The target is a YcaO domain-containing protein from Amycolatopsis.

Target sequence: MYMTTVALAATEGAPQRRLDSNLVVDLLWALAAPELGIQHLRVVTGPGRIRLVVFSVAADARSGALAGKSLCENAIRSAPQLRGWYVEPGAADRPVARSD

Starting nanobody, numbered sequentially: QVQLQESGGGLVQAGGSLRLSCAASGTFFSIFVLGWYRQAPGKERELVASITSRGRTNYADSVKGRFTISRDNAKNTVYLQMNSLKPEDTAVYYCAVDVFEDAPDEDEWLYWGQGTQVTVSS

Computed backbone of the complex, before any changes:
């Protein structure tokens, strides 16, 4: 199982709102494709910021790291609630994985 | 699903010492950023000390030179050694965990312990 982090930010031209963390969790679960292997999500929100931890079953560390990023990119494309948000560069690049 | 359990609190005389421990569940401990917060009655919760996954420490000015944060990755435990205790150190002490290396705001810590009471008598 791999643990990976993703950070989202509101663009500078958009309102720097704090989204309801339960809303974000529900949205992400609704968009989580089974092939991503996502087992758990933890979401913390702040003004213009979303921080999430994704626990996934994946074939390797890179696939585990990409599961969270892919979910968030799909959510940004698909959900009106995330209009004006983006995945912060570098936040999803740290390998945060238990190697078995 | 990280669970945190603080221990080592209690009643101590001014000038005394205590060591707080916080045991974390799971196998991801080595990548955690760990912090100790405290909250006295009627006051805002404040950061006391933090330690990054690489071992970089940070302290509140009010505790520098008296308190030391450390971690033992083999035991999944973070410690707060508190020396030269003063009555104003009386508070509930909370362990907190994050995984983001940039200094998190208080409301951005991912997991919190239940707290342990420290009481410093005159």
């Amino acid at each position: 199982m791999y643990m990976t982090t993703v950070a989202l930010a509101a663009t500078e031209g958009a309102p720097q709102r704090r989204l309801d963390s339960n809303l974000v969790v529900d949205l992400l679960w609704a968009l989580a494709a089974p092939e991503l292997g996502i087992q758990h999500l933890r979401v913390v929100t702040g003004p213009g910021r979303i921080r999430l931890v994704v626990f996934s079953v994946a074939a390797d560390a890179r696939s585990g790291a990409l599961a969270g990023k892919s979910l968030c990119e799909n959510a940004i494309r698909s959900a009106p609630q995330l209009r004006g948000w983006y995945v912060e560069p570098g936040a999803a690049d740290r390998p945060v994985a238990r190697s078995d | 699903q990280v669970q945190l359990q603080e221990s080592g609190g209690g009643l101590v005389q001014a000038g005394g010492s205590l060591r707080l421990s916080c045991a974390a569940s799971g196998t991801f401990f080595s990548i955690f950023v760990l912090g100790w917060y405290r909250q006295a009655p009627g006051k805002e919760r404040e950061l006391v000390a933090s330690i990054t996954s690489r071992g970089r420490t940070n302290y509140a000015d009010s505790v520098k030179g008296r308190f030391t944060i450390s971690r033992d990755n083999a035991k999944n435990t973070v410690y707060l050694q508190m020396n030269s205790l003063k009555p104003e150190d009386t508070a509930v002490y909370y362990c907190a965990v994050d995984v983001f290396e940039d200094a998190p705001d208080e409301d951005e810590w991912l997991y919190w312990g239940q707290g342990t009471q420290v009481t410093v008598s005159s």

All structures and outcomes here are computed predictions, unconfirmed by experiment.

## Step 1

Problem: Nanobody mutations R to G at position 54 (CDR2) and V to I at position 99 (CDR3): keep or toss, binding-wise?

Solution: Either; predicted binding is about the same. The starting design has no reliable binding pose. Here I99 rests against target M3, T5 and V53, while G54 makes no lasting contact. The start remains the baseline.

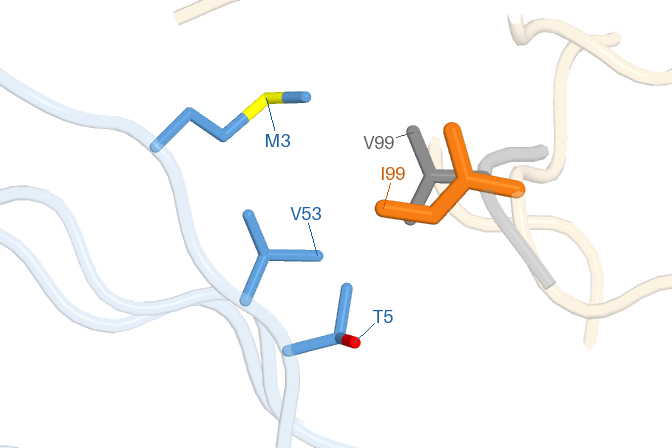
V to I at position 99 with target M3, T5 and V53 (old side chain gray, new orange, target blue). The close-ups each come from a single predicted structure, whose polar contacts are dashed; the description keeps to bonds found in a majority of the models.

## Step 2

Problem: Do F to L at position 32 (CDR1), D to W at position 107 and L to A at position 110 (both CDR3) leave binding intact?

Solution: No, they impair predicted binding. Neither design docks reliably, so contacts cannot explain why.

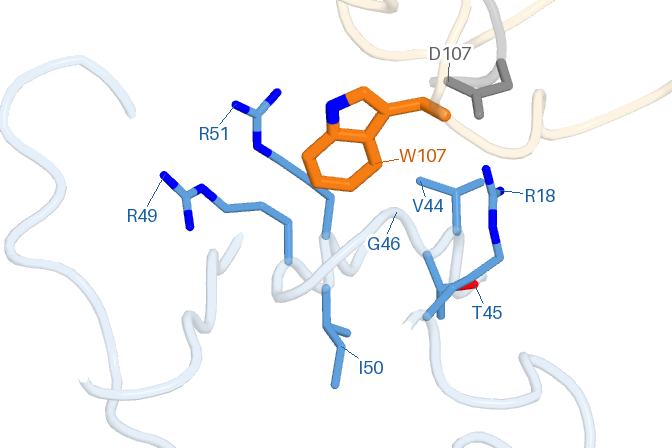
D to W at position 107, with target R18, V44 and R49.

## Step 3

Problem: Claim: T to E at position 27 (CDR1), V to M at position 99 and F to Q at position 100 (CDR3) make a better binder than the baseline. Agree or disagree?

Solution: Disagree; it is predicted to bind worse. Its placement stays uncertain, leaving the cause open.

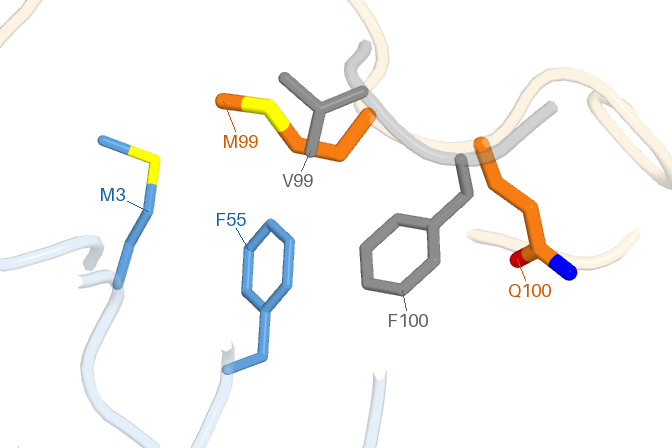
V to M at position 99 and F to Q at position 100, overlaid on the new pose with target M3 and F55.

## Step 4

Problem: I'm curious: do F to S at position 32, V to I at position 99 and L to F at position 110 hold the target more firmly?

Solution: No, less firmly in the prediction, with no dependable contacts to explain it. Evidently binder I99 does not guarantee a settled pose.

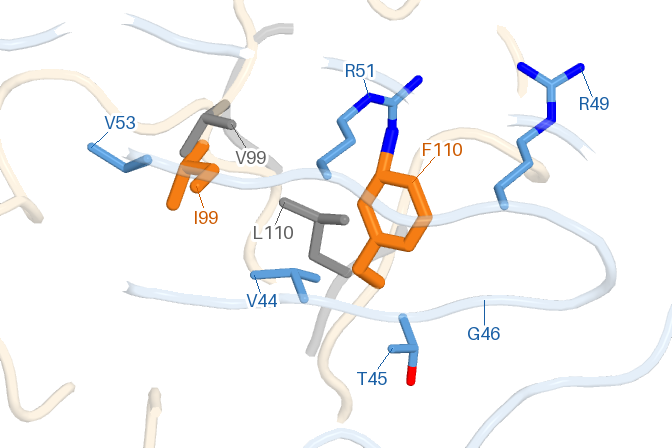
L to F at position 110 and V to I at position 99, overlaid on the new pose with target V44, R51 and V53.

## Step 5

Problem: How is the thermodynamic favourability of binding affected by V to I at position 99 and E to P at position 106 (CDR3)?

Solution: It is predicted to rise sharply, and both mutations enter the baseline. A defined pose emerges, with I99 against target M3 and T5 and its backbone hydrogen-bonded to target R94. Binder P106 makes no lasting contact but may stiffen the loop. Since earlier I99 variants brought no gain, the accompanying mutations probably matter.

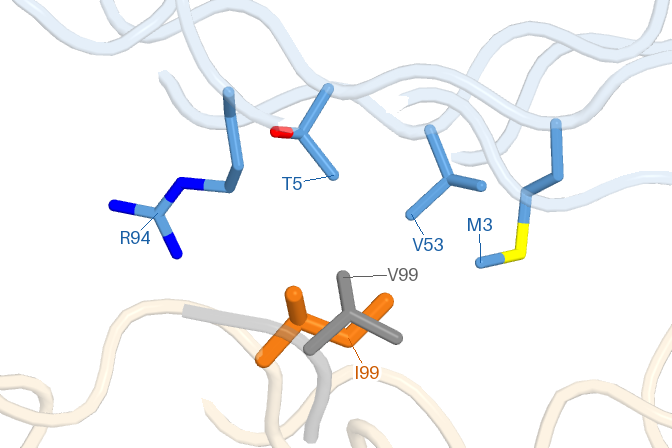
V to I at position 99, with target M3, T5 and R94.

## Step 6

Problem: G to V at position 26 (CDR1), D to S at position 98 (CDR3) and F to D at position 100: keep or toss?

Solution: Keep; predicted binding improves greatly, and all three join the baseline. F100 lay against target T5, R51 and R94; D100 concentrates on R51, adding a salt bridge. Binder V26 only grazes target M3, and position 98 still lacks lasting contacts.

The pose also shifts. Binder F28 trades target M3 and F55 for V96, I99 gains target R51, Y111 gains target V53, and T27 loses a hydrogen bond to target R98's backbone. Charge pairing plausibly helps, though no mutation is isolated.

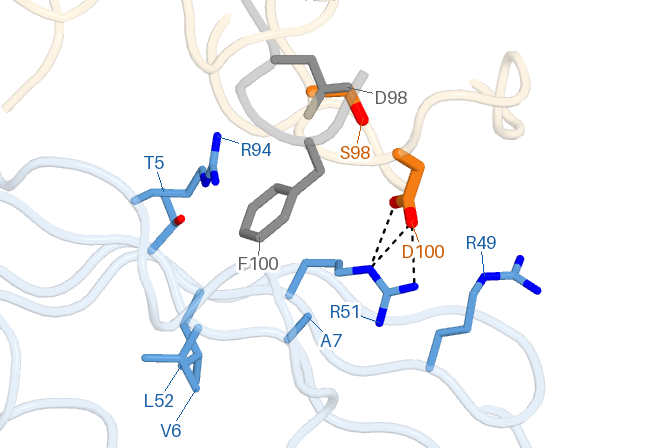
F to D at position 100 and D to S at position 98, with target T5, R51 and R94.

## Step 7

Problem: Do F to S at position 28, I to L at position 31 (both CDR1) and Y to K at position 111 (CDR3) leave binding intact?

Solution: No, predicted binding suffers badly, and the pose becomes uncertain. F28 covered target P95, V96 and A97, Y111 leaned on target R42 and V53, and I31 made only glancing contacts. Replacing two aromatic rings with polar side chains probably sacrifices packing.

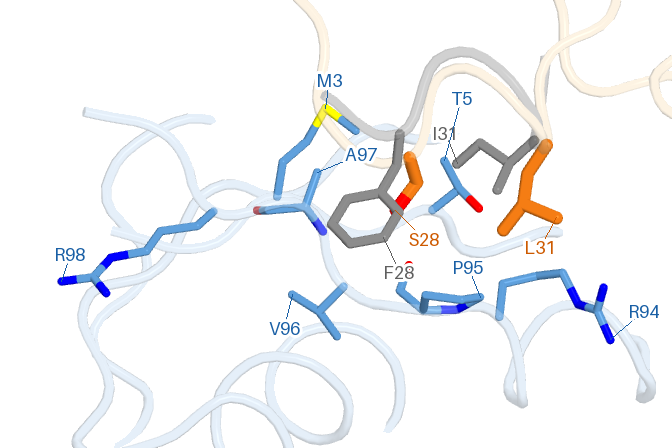
F to S at position 28 and I to L at position 31, overlaid on the baseline pose with target R94 through A97.

## Step 8

Problem: Claim: D to G at position 100, L to Y at position 110 and Y to M at position 111 improve on the baseline. Agree or disagree?

Solution: Disagree; modelled binding is far worse, without a reliable pose. Glycine cannot form the salt bridge to target R51. Binder L110 nestled among target V44, R51 and V53, where tyrosine may be too bulky, and methionine lacks Y111's ring.

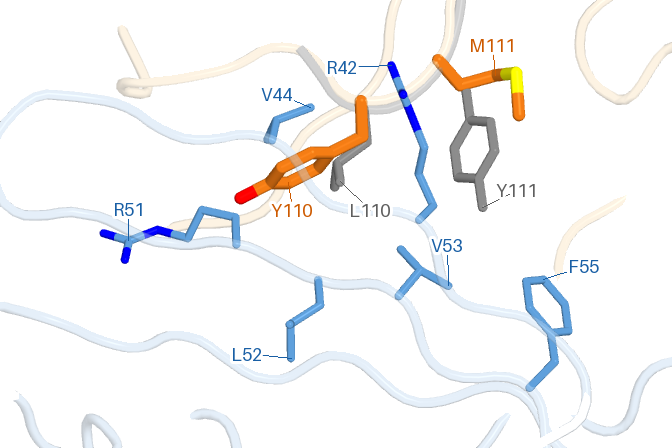
L to Y at position 110 and Y to M at position 111, overlaid on the baseline pose with target R42, V44 and V53.

## Step 9

Problem: I'd appreciate your insight: do I to V at position 99 and D to F at position 100 hold the target more firmly?

Solution: No, far less firmly by prediction, and docking becomes unreliable. These reversions shorten the side chain touching target T5 and R51 and remove the charge paired with R51. Either loss could be responsible.

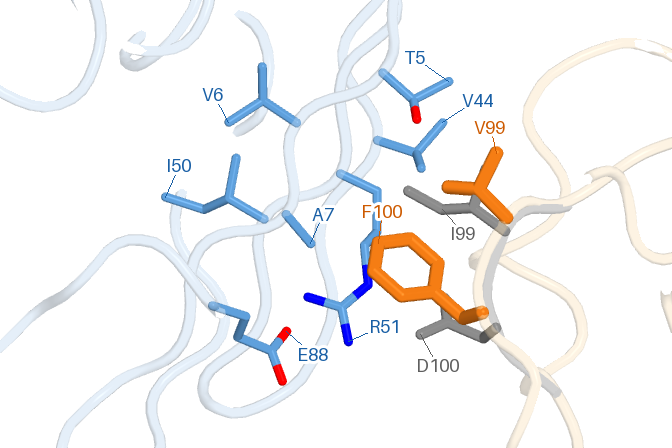
I to V at position 99 and D to F at position 100, overlaid on the baseline pose with target T5 and R51.

## Step 10

Problem: How do F to Y at position 28 and D to E at position 107 affect the favourability of binding?

Solution: It is predicted to fall. Y28 retains target P95 and A97 but loses V96. D107 only brushed the target, whereas the longer E107 forms a salt bridge with target R18. Binder V26 gains packing against target M3, and T27 regains its hydrogen bond. These gains leave the decline poorly explained, though tyrosine's hydroxyl may suit the nonpolar patch badly.

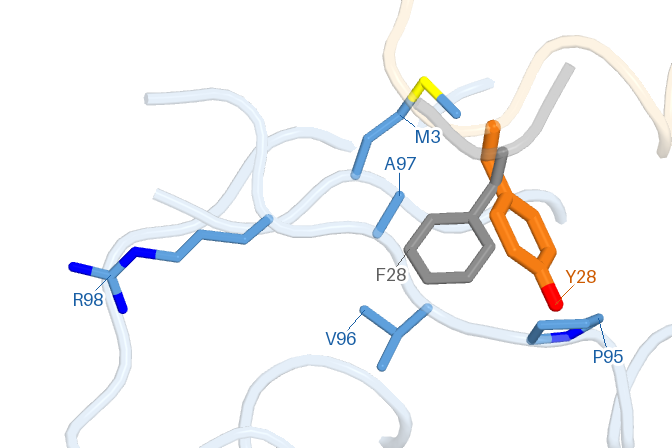
F to Y at position 28, with target P95, V96 and A97.

## Step 11

Problem: D to E at position 100, W to V at position 109 (CDR3) and Y to A at position 111: keep or toss?

Solution: Toss; computed binding worsens greatly, with no settled pose. Glutamate keeps the charge but may misalign it with target R51. Binder W109 only skimmed target R42 and V44, while alanine gives up Y111's more substantial packing.

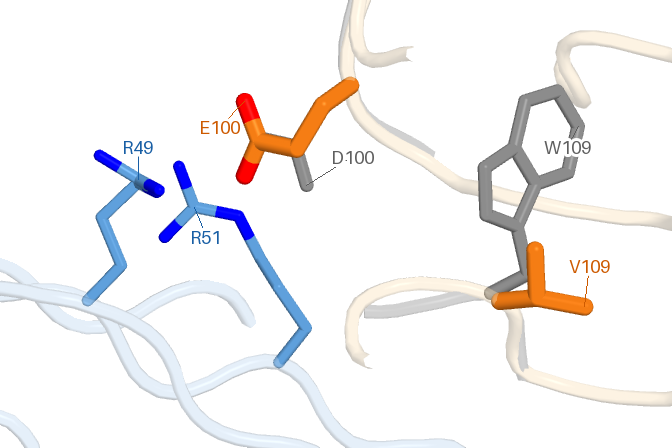
D to E at position 100 and W to V at position 109, overlaid on the baseline pose with target R49 and R51.

## Step 12

Problem: Do F to W at position 28 and D to Q at position 105 (CDR3) leave binding intact?

Solution: No, they severely impair predicted binding. The larger W28 meets target M3 and A97, abandoning P95 and V96. Neutral Q105 loses D105's salt bridge with target R18, and binder E108 slips off target T45. Both shape and charge may contribute.

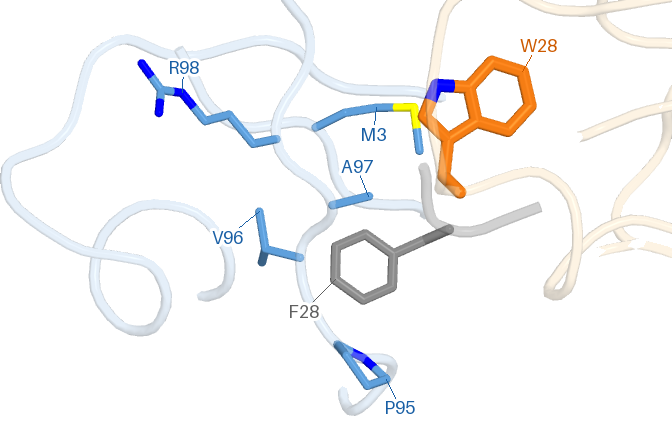
F to W at position 28, with target M3, P95 and A97.

## Step 13

Problem: Claim: I to L at position 99, D to E at position 105 and Y to L at position 111 make a better binder. Agree or disagree?

Solution: Disagree; it is expected to bind far worse and cannot be placed reliably. The first two mutations preserve chemistry, so exact shape and reach may matter, or losing binder Y111's ring may dominate.

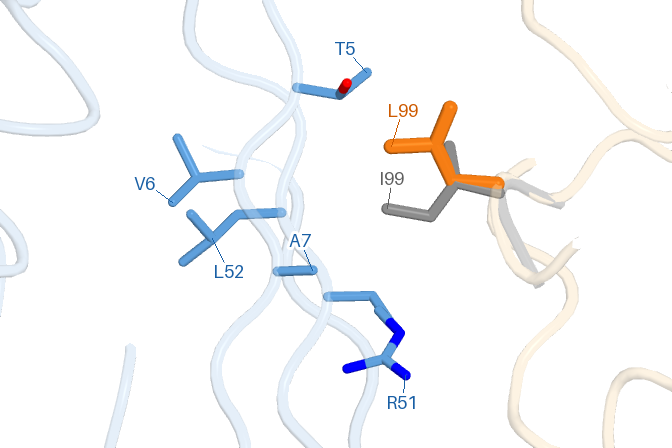
I to L at position 99, overlaid on the baseline pose with target T5 and R51.

## Step 14

Problem: I'm curious: do V to P at position 26, F to L at position 28 and D to P at position 105 tighten binding?

Solution: No, the modelled hold is far looser. P26 reaches target S99, but L28 leaves the target's P95–A97 patch and merely grazes M3. P105 forfeits the bridge to target R18. Binder E108 loses target T45 and G46, and L110 loses target V53, suggesting disruption along CDR3.

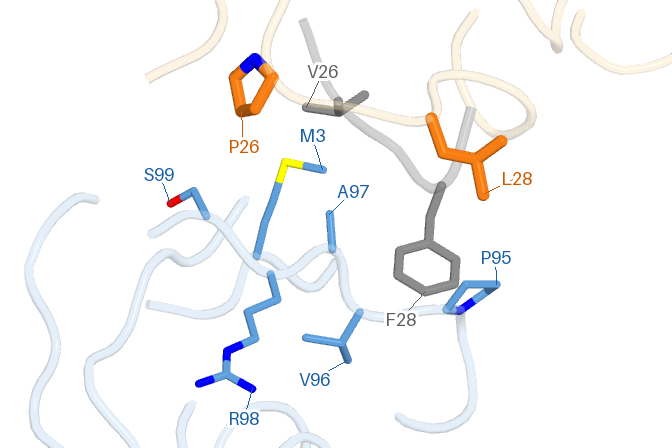
F to L at position 28 and V to P at position 26, with target M3, P95 and S99.

## Step 15

Problem: How does binding favourability respond to F to V at position 28, W to F at position 109 and L to D at position 110?

Solution: It drops steeply in the prediction, leaving no trustworthy pose. Valine may be too short to span target P95–A97, and aspartate would put charge beside nonpolar target V44 and V53. The smaller ring's effect at 109 cannot be separated.

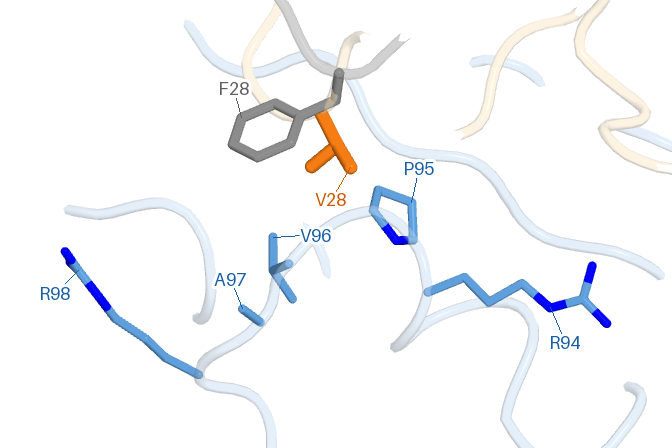
F to V at position 28, with target P95, V96 and A97.

## Step 16

Problem: T to A at position 27, I to H at position 99 and L to V at position 110: keep or toss?

Solution: Toss; predicted binding is much weaker and the pose unresolved. T27 only brushed target A97 and R98, so likelier causes are histidine's polarity and valine's shorter reach at two packing positions.

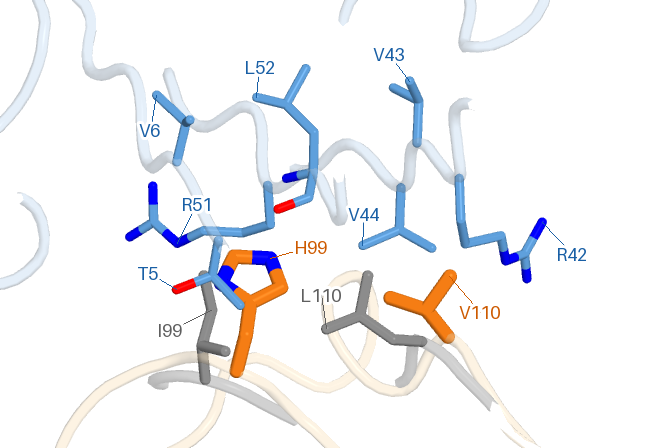
L to V at position 110 and I to H at position 99, overlaid on the baseline pose with target T5, V44 and R51.

## Step 17

Problem: Do I to Y at position 31 and I to V at position 99 leave binding intact?

Solution: No, computed binding deteriorates greatly. Y31 gains target P95, but V99 keeps only target T5, losing R51. Binder E108 and Y111 lose target T45 and V53, respectively. The shorter valine or bulkier tyrosine may unseat CDR3.

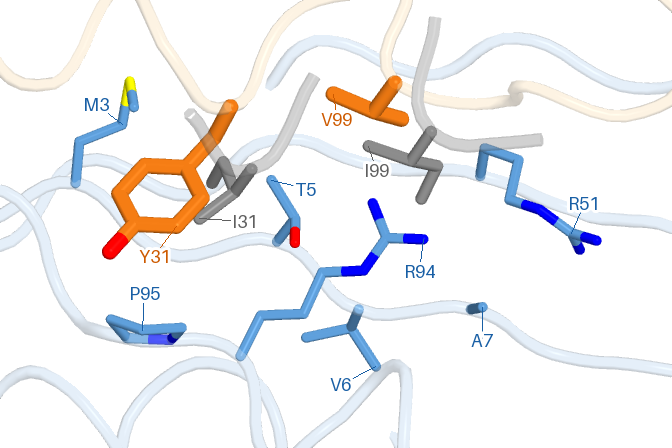
I to V at position 99 and I to Y at position 31, with target T5, R51 and P95.

## What the predictions favour

The best design comes from step 6 and carries the new residues V26, S98, I99, D100 and P106. It is predicted to bind far better than the start, with moderate confidence in its interface.

Final sequence: QVQLQESGGGLVQAGGSLRLSCAASVTFFSIFVLGWYRQAPGKERELVASITSRGRTNYADSVKGRFTISRDNAKNTVYLQMNSLKPEDTAVYYCAVSIDEDAPDPDEWLYWGQGTQVTVSS

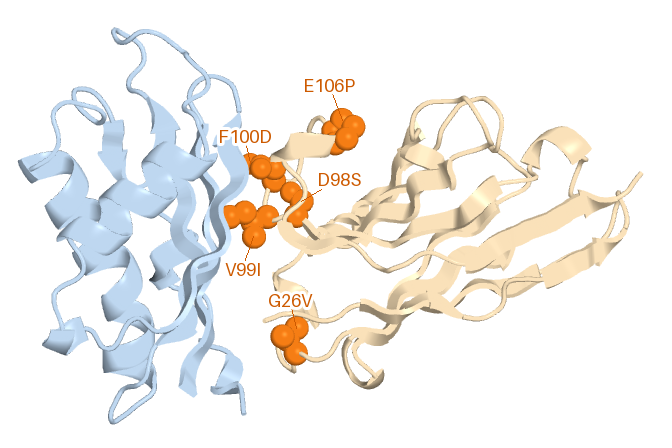
The final complex, target pale blue and binder pale orange, with mutated side chains as orange spheres.

The predictions favour an acidic CDR3 facing the target's arginines: binder D100 pairs with R51, D105 with R18, and E108 with R49. They also favour closely fitted packing, with aliphatic I99 against target T5 and R51, and L110 against target V44, R51 and V53, its backbone hydrogen-bonded to R42. Among the binder's aromatics, F28 covers target P95–A97, F32 meets target M3, and Y111 rests on target R42 and V53.

They disfavour removing the charges at binder positions 100 and 105 or reshaping 28, 99, 110 and 111, even conservatively. Because the mutations came in groups, each position's importance remains an inference.